The target is the HPF/RaiA family ribosome-associated protein from Lysobacter.

Target sequence: MRIEINHDKNIQFDESVERHVRQTLDNTLARFADQVTRVEVHLHDKNAERRGANDRQCLLEAKVEGRPPLAVSDDADSIGAAITGAAKKLQRRLDTDLGRLH

Starting minibinder sequence: MTLSEFLEKHADEIKTAAENALSIYKSIEESRKANGKGEPSEAVFQAYLDKIADDFADNPELTEAAKEQFKQGYEELKAEQ

Folding the sequences together gives this model.
């Protein structure tokens, strides 16, 4: 499973954040590793002046072998929470769509 | 209160939700273009419709209005390309 990460200039993105993103996706989507070929990650700060609650967003788009892509998004107060929330949403969608085959 | 009066009372909330979704969608489109990729998939568009629905889950009329404004902005964006 290939993970591509894109982020806004306003996001503090370092090796620790990158490792967390990759580890969260690898762990959460492990059951689908043979079917999900690629995950595109888009990280956004919805408010550059840091106003409001839940101003971090993560969008995940998963390329699933033999199926249309899936996409989900989640907002949170931190990048870590947004990734975790989006990954869980994606896992639920994959369980529904691919779990029916079994 | 009429539906028109209700929607006008909440016009700022509707506009904010639609503009936030459209702004982020444009940012994804620009990122993909800069990387030599095509437009975002239909799944990405649907994800932002779902996000708007989550934002207004306790009021379907506000949800519908915000989705419609987002769709209008999306169609205007496409028409300019």
């Amino acid at each position: 499973m290939r993970i591509e990460i894109n982020h806004d200039k306003n996001i503090q993105f370092d090796e620790s954040v990158e490792r967390h993103v990759r580890q969260t996706l690898d762990n959460t989507l492990a059951r689908f590793a043979d079917q999900v070929t690629r995950v595109e990650v888009h990280l956004h700060d919805k408010n550059a002046e840091r106003r409001g609650a839940n101003d971090r967003q993560c969008l995940l788009e998963a390329k699933v072998e033999g199926r249309p892509p899936l996409a989900v998004s989640d907002d949170a107060d931190s990048i870590g929470a947004a990734i975790t929330g989006a990954a869980k949403k994606l896992q639920r969608r994959l369980d529904t769509d691919l779990g029916r085959l079994h | 209160m009429t539906l028109s009066e209700f929607l006008e009372k909440h016009a700022d909330e509707i506009k904010t939700a639609a503009e936030n979704a459209l702004s982020i969608y444009k940012s994804i489109e620009e990122s993909r273009k800069a990387n030599g990729k095509g437009e975002p998939s239909e799944a990405v568009f649907q994800a932002y419709l779902d996000k708007i629905a989550d934002d207004f889950a306790d009021n379907p009329e506000l949800t519908e209005a915000a989705k419609e404004q987002f769709k209008q902005g999306y169609e205007e964006l496409k028409a300019e390309q």

All structures and binding changes here are a model's predictions for each variant, not measurements.

With the starting design as the reference, what does K37R do in the binder's loop?

Prediction: The modelled interaction stays about the same. Lys37 forms salt bridges with target Glu4 and Glu40; arginine keeps only the first and remains near the like charge of target Arg38. Binder Ile28 gains contact with target His44. The reference keeps lysine.

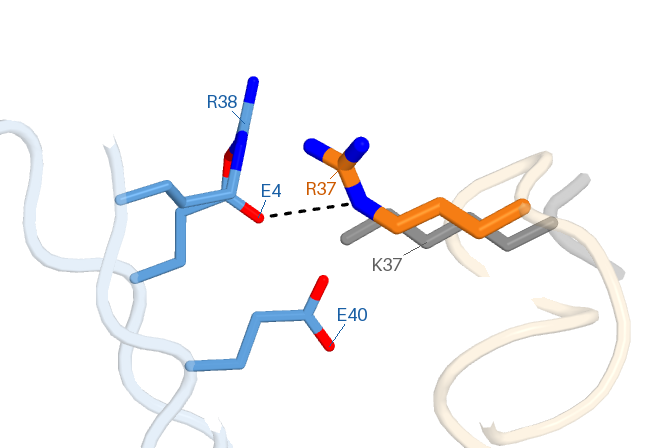
K37R beside target Glu4, Arg38 and Glu40, with the old side chain gray, the new one orange and target residues blue. Here and below, any dashes link polar atoms that lie close in one sampled model; some don't hold up in repeat predictions, and the text doesn't count them.

How does H10N, in the binder's first helix, fare?

Prediction: It scores level with the reference and is not kept. Neither histidine nor asparagine makes a consistent target contact here, which probably explains the indifference.

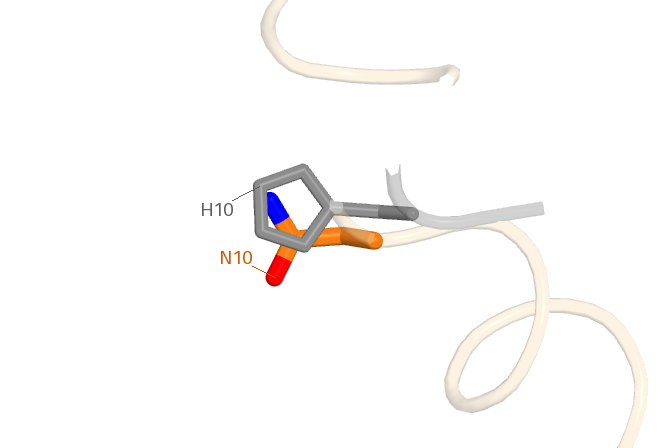
H10N, with no target residue near enough to draw.

What follows from A47K in the second helix?

Prediction: The variant is far less likely to bind, by the model. Ala47 rests against target strand residues Ala71 and Val72, whereas the lysine variant cannot be placed reliably. A long, charged side chain probably cannot fit where a methyl group sat.

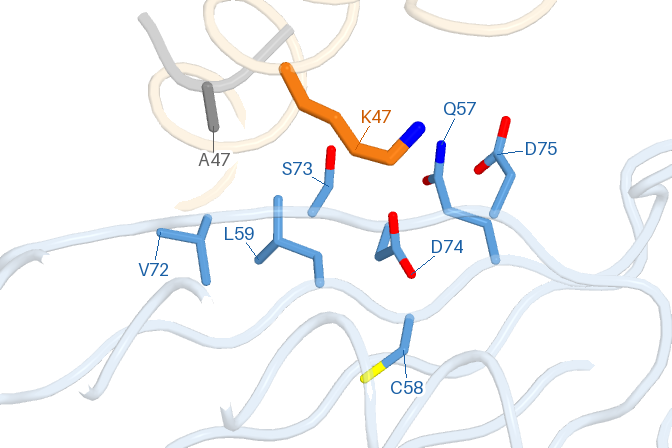
A47K laid onto the reference pose, near target Leu59, Val72 and Ser73.

What about Y48W, one position along?

Prediction: The modelled interaction gets much weaker. Tyr48 lies against target Gln57 and Leu59 and hydrogen-bonds to the glutamine; with tryptophan, no convincing complex emerges. The larger ring, the missing hydroxyl or both may be responsible.

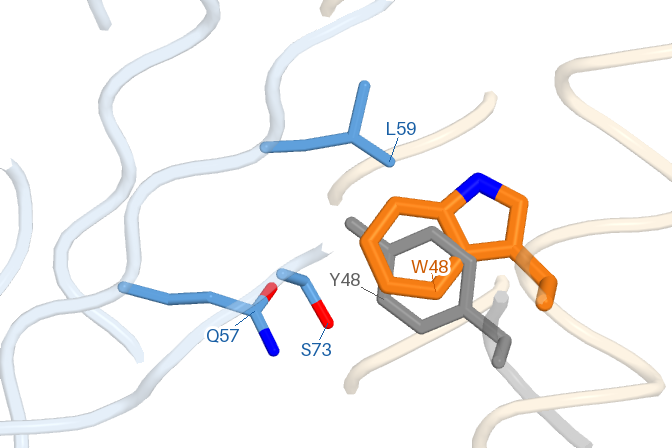
Y48W with target Gln57, Leu59 and Ser73.

How does D54E, farther down the second helix, compare?

Prediction: It is predicted to bind better and becomes the reference. Both acids form a salt bridge with Lys89 on a target helix, and glutamate's extra methylene may allow a more comfortable reach. Elsewhere, binder Lys51 is no longer near the like charge of target Lys46, and binder Ala43 loses contact with target Ala71.

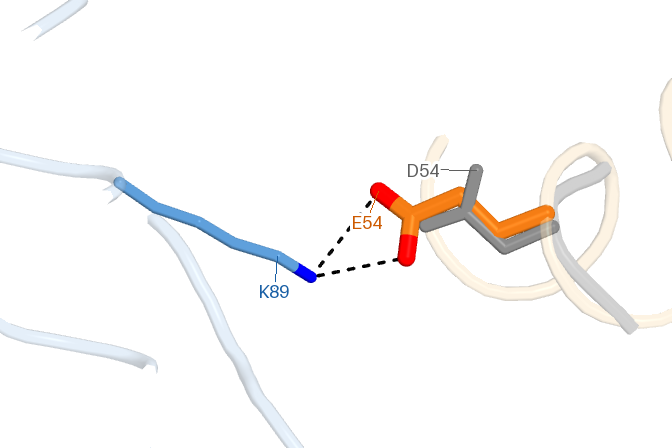
D54E opposite target Lys89.

What happens with N35Q+A47G, one mutation in each helix?

Prediction: The pair scores below the reference. Gln35 preserves the hydrogen bond to target Asn6, but Gly47 loses target Val72 and only grazes Ala71. Binder Asp50 gains a salt bridge to target Arg93, while binder Lys37 loses its bridge to target Glu40. Lost packing and glycine's flexibility are plausible causes, though neither mutation is tested alone.

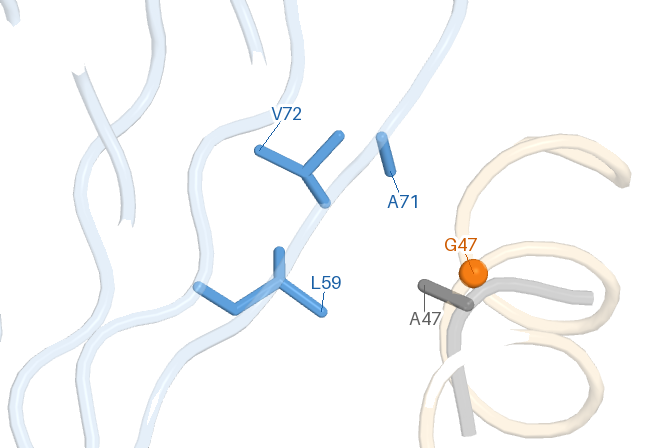
A47G with target Leu59, Ala71 and Val72.

Back in the loop, what is the effect of K37S?

Prediction: Expected binding falls sharply. Serine loses the salt bridges to target Glu4 and Glu40 and merely brushes Arg38. Binder Ile24 also loses contact with target Lys46, and binder Asn35 its hydrogen bond to target Asn6. Since arginine is tolerated, this acidic patch seems to call for a long, positive side chain.

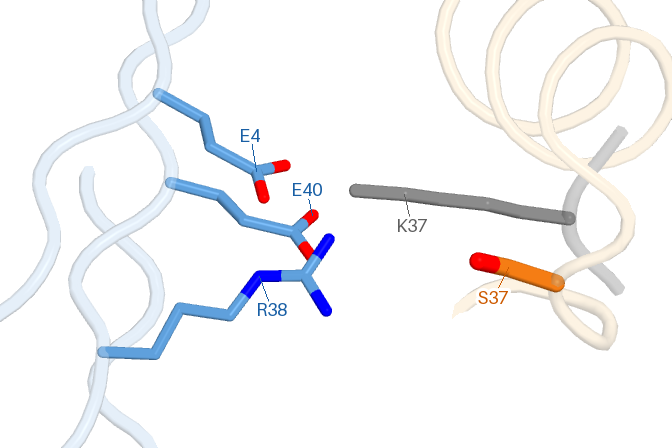
K37S near target Glu4, Arg38 and Glu40.

Where does R32Y, in the first helix, leave the design?

Prediction: It is predicted to bind worse. Arg32 pairs with target Glu40; tyrosine instead leans on target His42 and hydrogen-bonds to target Glu61. These contacts, even with new packing of binder Lys37 against target Glu40, apparently do not replace the salt bridge.

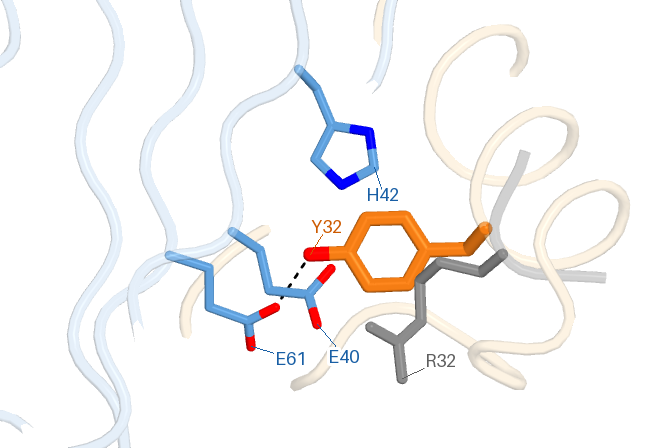
R32Y among target Glu40, His42 and Glu61.

What does E54S do in the second helix?

Prediction: The modelled interaction gets weaker. Short, neutral serine gives up the salt bridge to target Lys89 and finds no lasting contact in exchange. Together with the aspartate comparison, this suggests that both charge and reach matter.

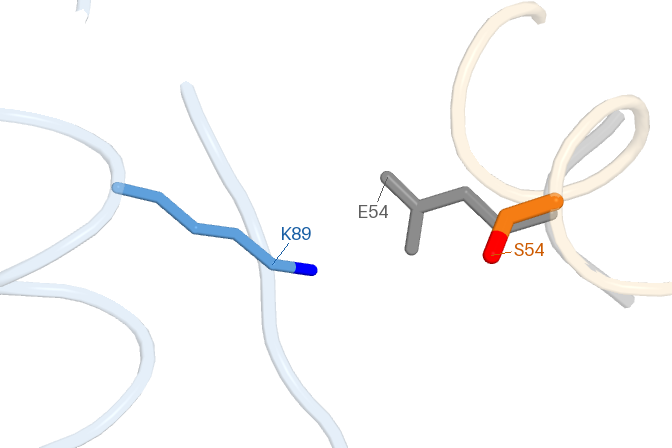
E54S opposite target Lys89.

How does the first helix respond to I24L?

Prediction: This variant scores above the reference and replaces it. Leucine touches the same target residues as isoleucine, His44, Lys46 and Gln57, while binder Tyr48 stops packing against Gln57. The contacts do not explain the gain, although leucine's greater preference for helices could contribute.

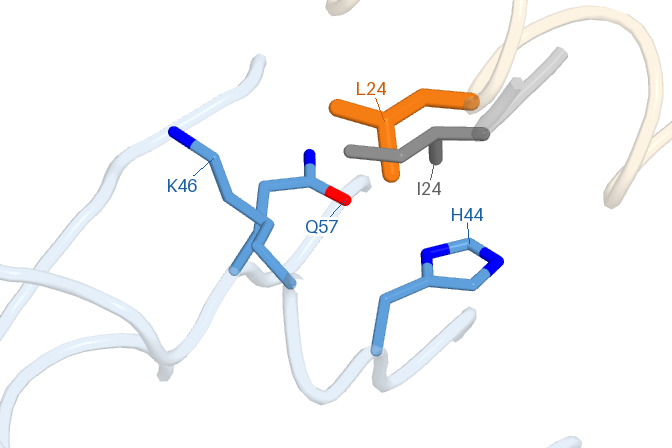
I24L with target His44, Lys46 and Gln57.

What comes of A43D, early in the second helix?

Prediction: The design is expected to bind far worse. Alanine sits against target Leu70, and aspartate lies against target Pro69 and Leu70. The likely cost is taking a charged group partly out of water beside nonpolar side chains that cannot compensate.

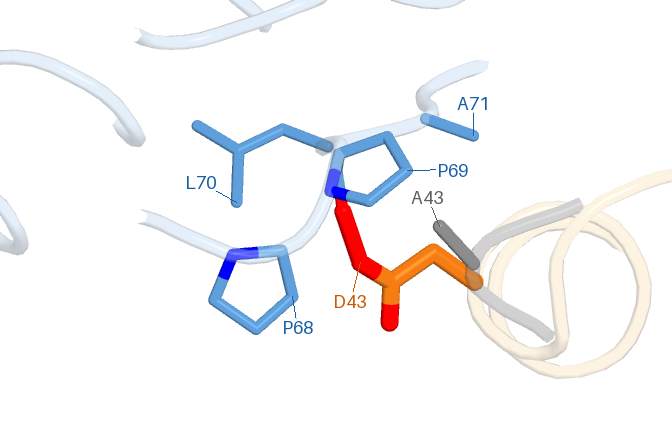
A43D beside target Pro68, Pro69, Leu70 and Ala71.

How does L24M+V44L, which alters both helices, fare?

Prediction: It scores far below the reference. Leu24 contacts target His44, Lys46 and Gln57, and binder Val44 meets target Leu59, but the variant has no dependable binding arrangement. Crowding by the larger Leu44 is possible, though the two effects cannot be separated.

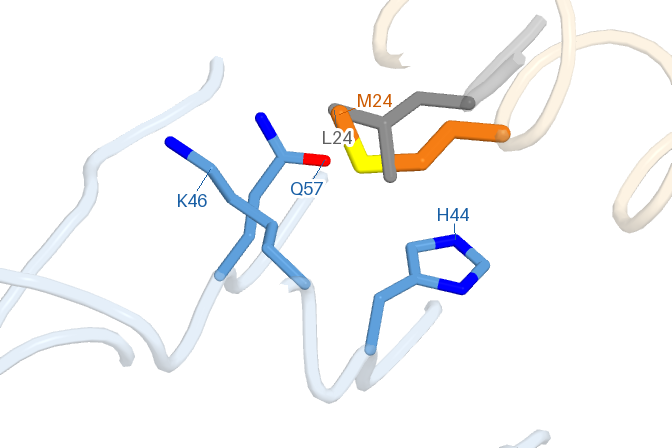
L24M near target His44, Lys46 and Gln57.

What about L24G+G38S, in the first helix and the loop?

Prediction: By the model, binding becomes much less likely. Gly24 retains only a glancing contact with target Gln57, and binder position 38 has no stable contact before or after. Binder Ile28 loses target His42 and His44, and binder Arg32 its bridge to target Glu40. Lost packing, a loop reshaped by replacing glycine, or their combination could be responsible.

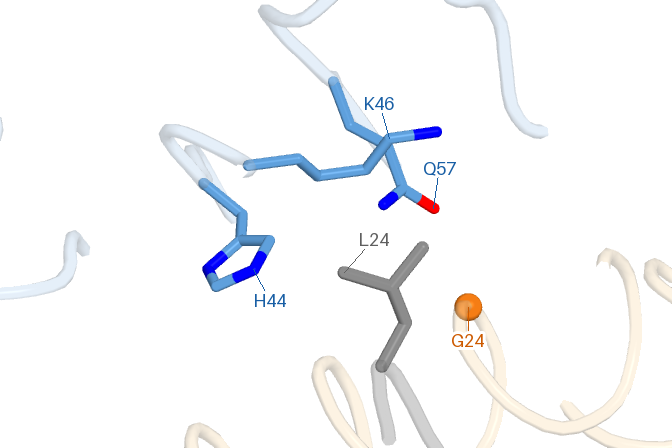
L24G with target His44, Lys46 and Gln57.

What results from S31Y+K51Q, one in each helix?

Prediction: The computed interaction weakens. Tyr31 presses against target Asn6, Glu40 and His42, where serine made little contact. Gln51 trades the salt bridge to target Asp75 for hydrogen bonds to it and Ser73. Binder Leu24 shifts to target Leu59, leaving target Lys46 and Gln57 to binder Asn20, and binder Ser27 loses its hydrogen bond to target His44. The ring may displace the first helix, but neither mutation is isolated.

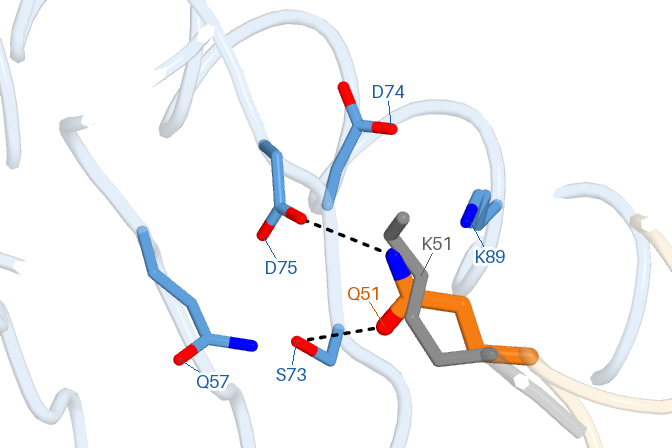
K51Q beside target Ser73, Asp74 and Asp75.

How does L24I+N35D, both in the first helix, compare?

Prediction: It is predicted to bind worse. Ile24 keeps leucine's partners and binder Tyr48 again packs against target Gln57, but this reverses an earlier favorable mutation. Asp35 loses the hydrogen bond to target Asn6 and brings negative charge near target Glu4, which may add a penalty.

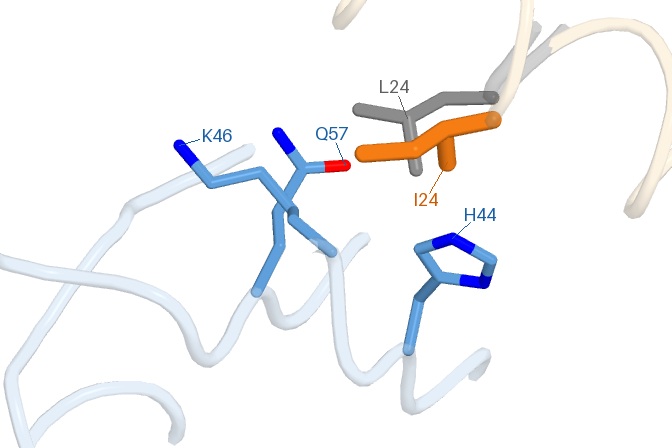
L24I with target His44, Lys46 and Gln57.

What does S41Y do in the loop?

Prediction: The modelled interaction gets far weaker. Ser41 hydrogen-bonds to target Glu61, whereas with tyrosine the binder's placement becomes uncertain. Tyrosine also has a hydroxyl, but carries it on a ring that is probably too bulky here.

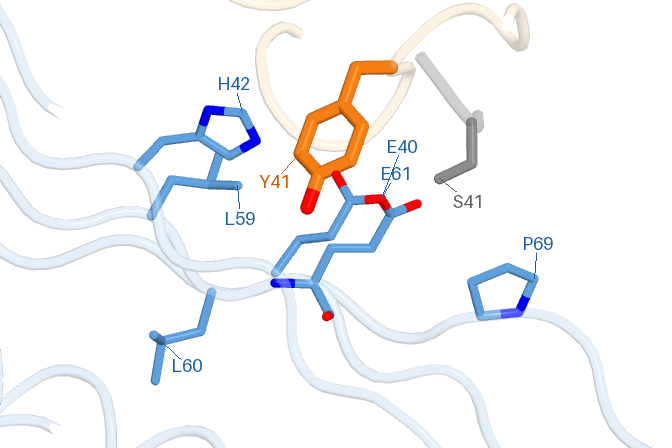
S41Y laid onto the reference pose, near target Leu59, Glu61 and Pro69.

And S41D at the same position?

Prediction: It scores below the reference. Aspartate touches target Pro69 but replaces the hydrogen bond to target Glu61 with a close pairing of like charges. Binder Ile28 also loses target His44. Both replacements suggest that this site suits a small hydrogen-bond donor.

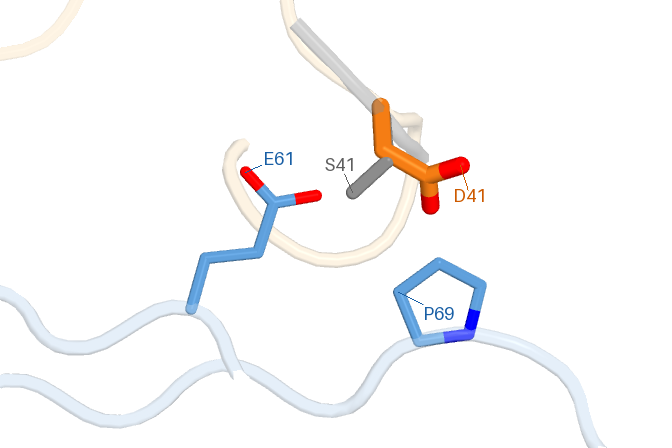
S41D beside target Glu61 and Pro69.

What happens with L24G+I28V in the first helix?

Prediction: The modelled interaction gets stronger, and this becomes the reference. Gly24 only skims target His44 and Gln57, while Val28 keeps target His42 and Leu59 but loses His44. Binder Asn20 now meets target Lys46, and binder Ser23 and Ser27 gain hydrogen bonds to target His44 and Asp8, respectively. Smaller side chains may let the helix settle differently. Neither mutation earns the credit alone, and the contrast with L24G+G38S shows how much the accompanying mutation matters.

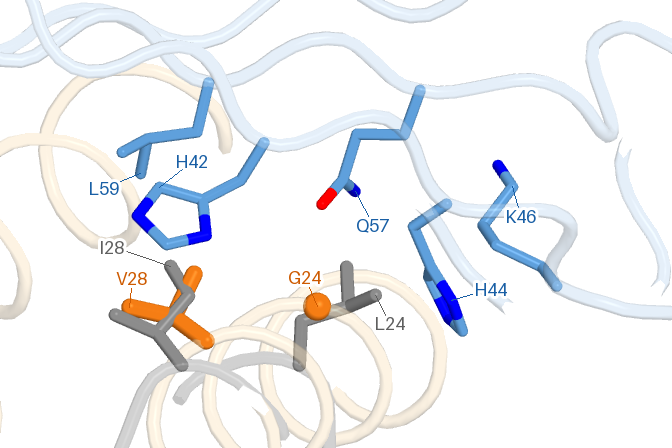
L24G+I28V with target His42, His44, Lys46, Gln57 and Leu59.

How does K51L fare in the second helix?

Prediction: Expected binding is essentially unchanged, so the reference stays. Lys51 lies against target Asp74 and Asp75, forming a salt bridge with the latter; leucine packs against target Ser73 and Asp75. Binder Tyr48 loses target Ser73, and binder Glu54 nears the like charge of target Asp74. The bridge appears dispensable, perhaps because new packing compensates.

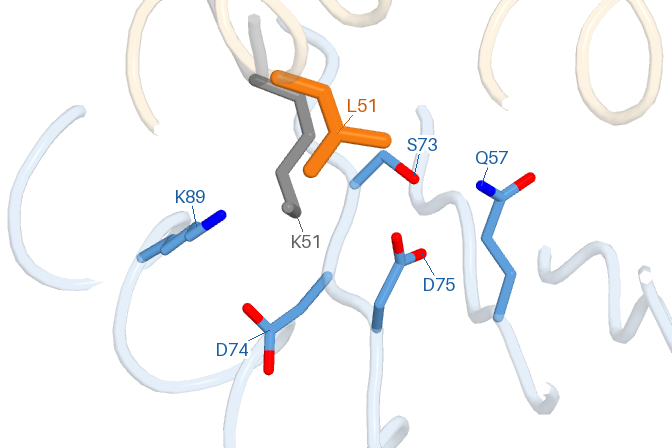
K51L near target Ser73, Asp74 and Asp75.

The best design overall carries I24G+I28V+D54E relative to the start. It is predicted to bind far better than the starting design, with a confidently modelled interface.

Final sequence: MTLSEFLEKHADEIKTAAENALSGYKSVEESRKANGKGEPSEAVFQAYLDKIAEDFADNPELTEAAKEQFKQGYEELKAEQ

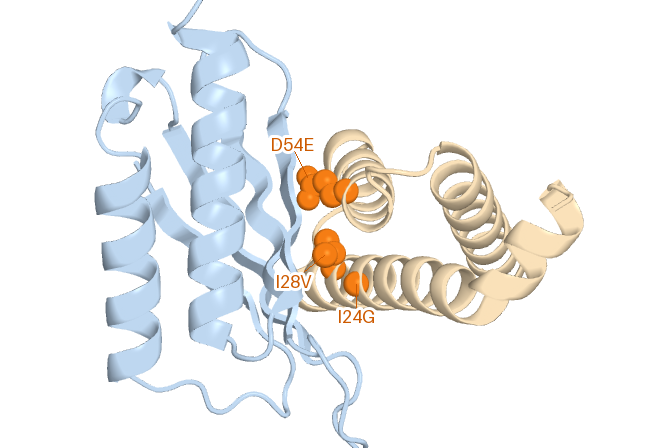
The final complex, with the target pale blue, the binder pale orange and side chains that differ from the start as orange spheres.

The predictions favor a binder that fits closely against this target's strands, with complementary charges around that contact. In the second helix, they favor small nonpolar residues: Ala43 against target Pro69 and Leu70, Val44 against target Leu59, and Ala47 against target Ala71 and Val72. Beside these, binder Tyr48 supplies a ring and a hydrogen bond at target Gln57. In the first helix, Gly24 and Val28 are favored as a pair, with nearby serines and Asn35 hydrogen-bonding to target Asn6, Asp8 and His44.

The preferred polar partners are binder Arg32 for target Glu40, lysine or arginine at binder position 37 for the acidic patch at target Glu4, binder Ser41 for target Glu61, and binder Glu54 for target Lys89. Binder positions 10 and 51 tolerate the single mutations tried. The predictions disfavor added bulk at binder positions 41, 47 and 48, negative charge at 41 and 43, and loss of charge at 32, 37 and 54.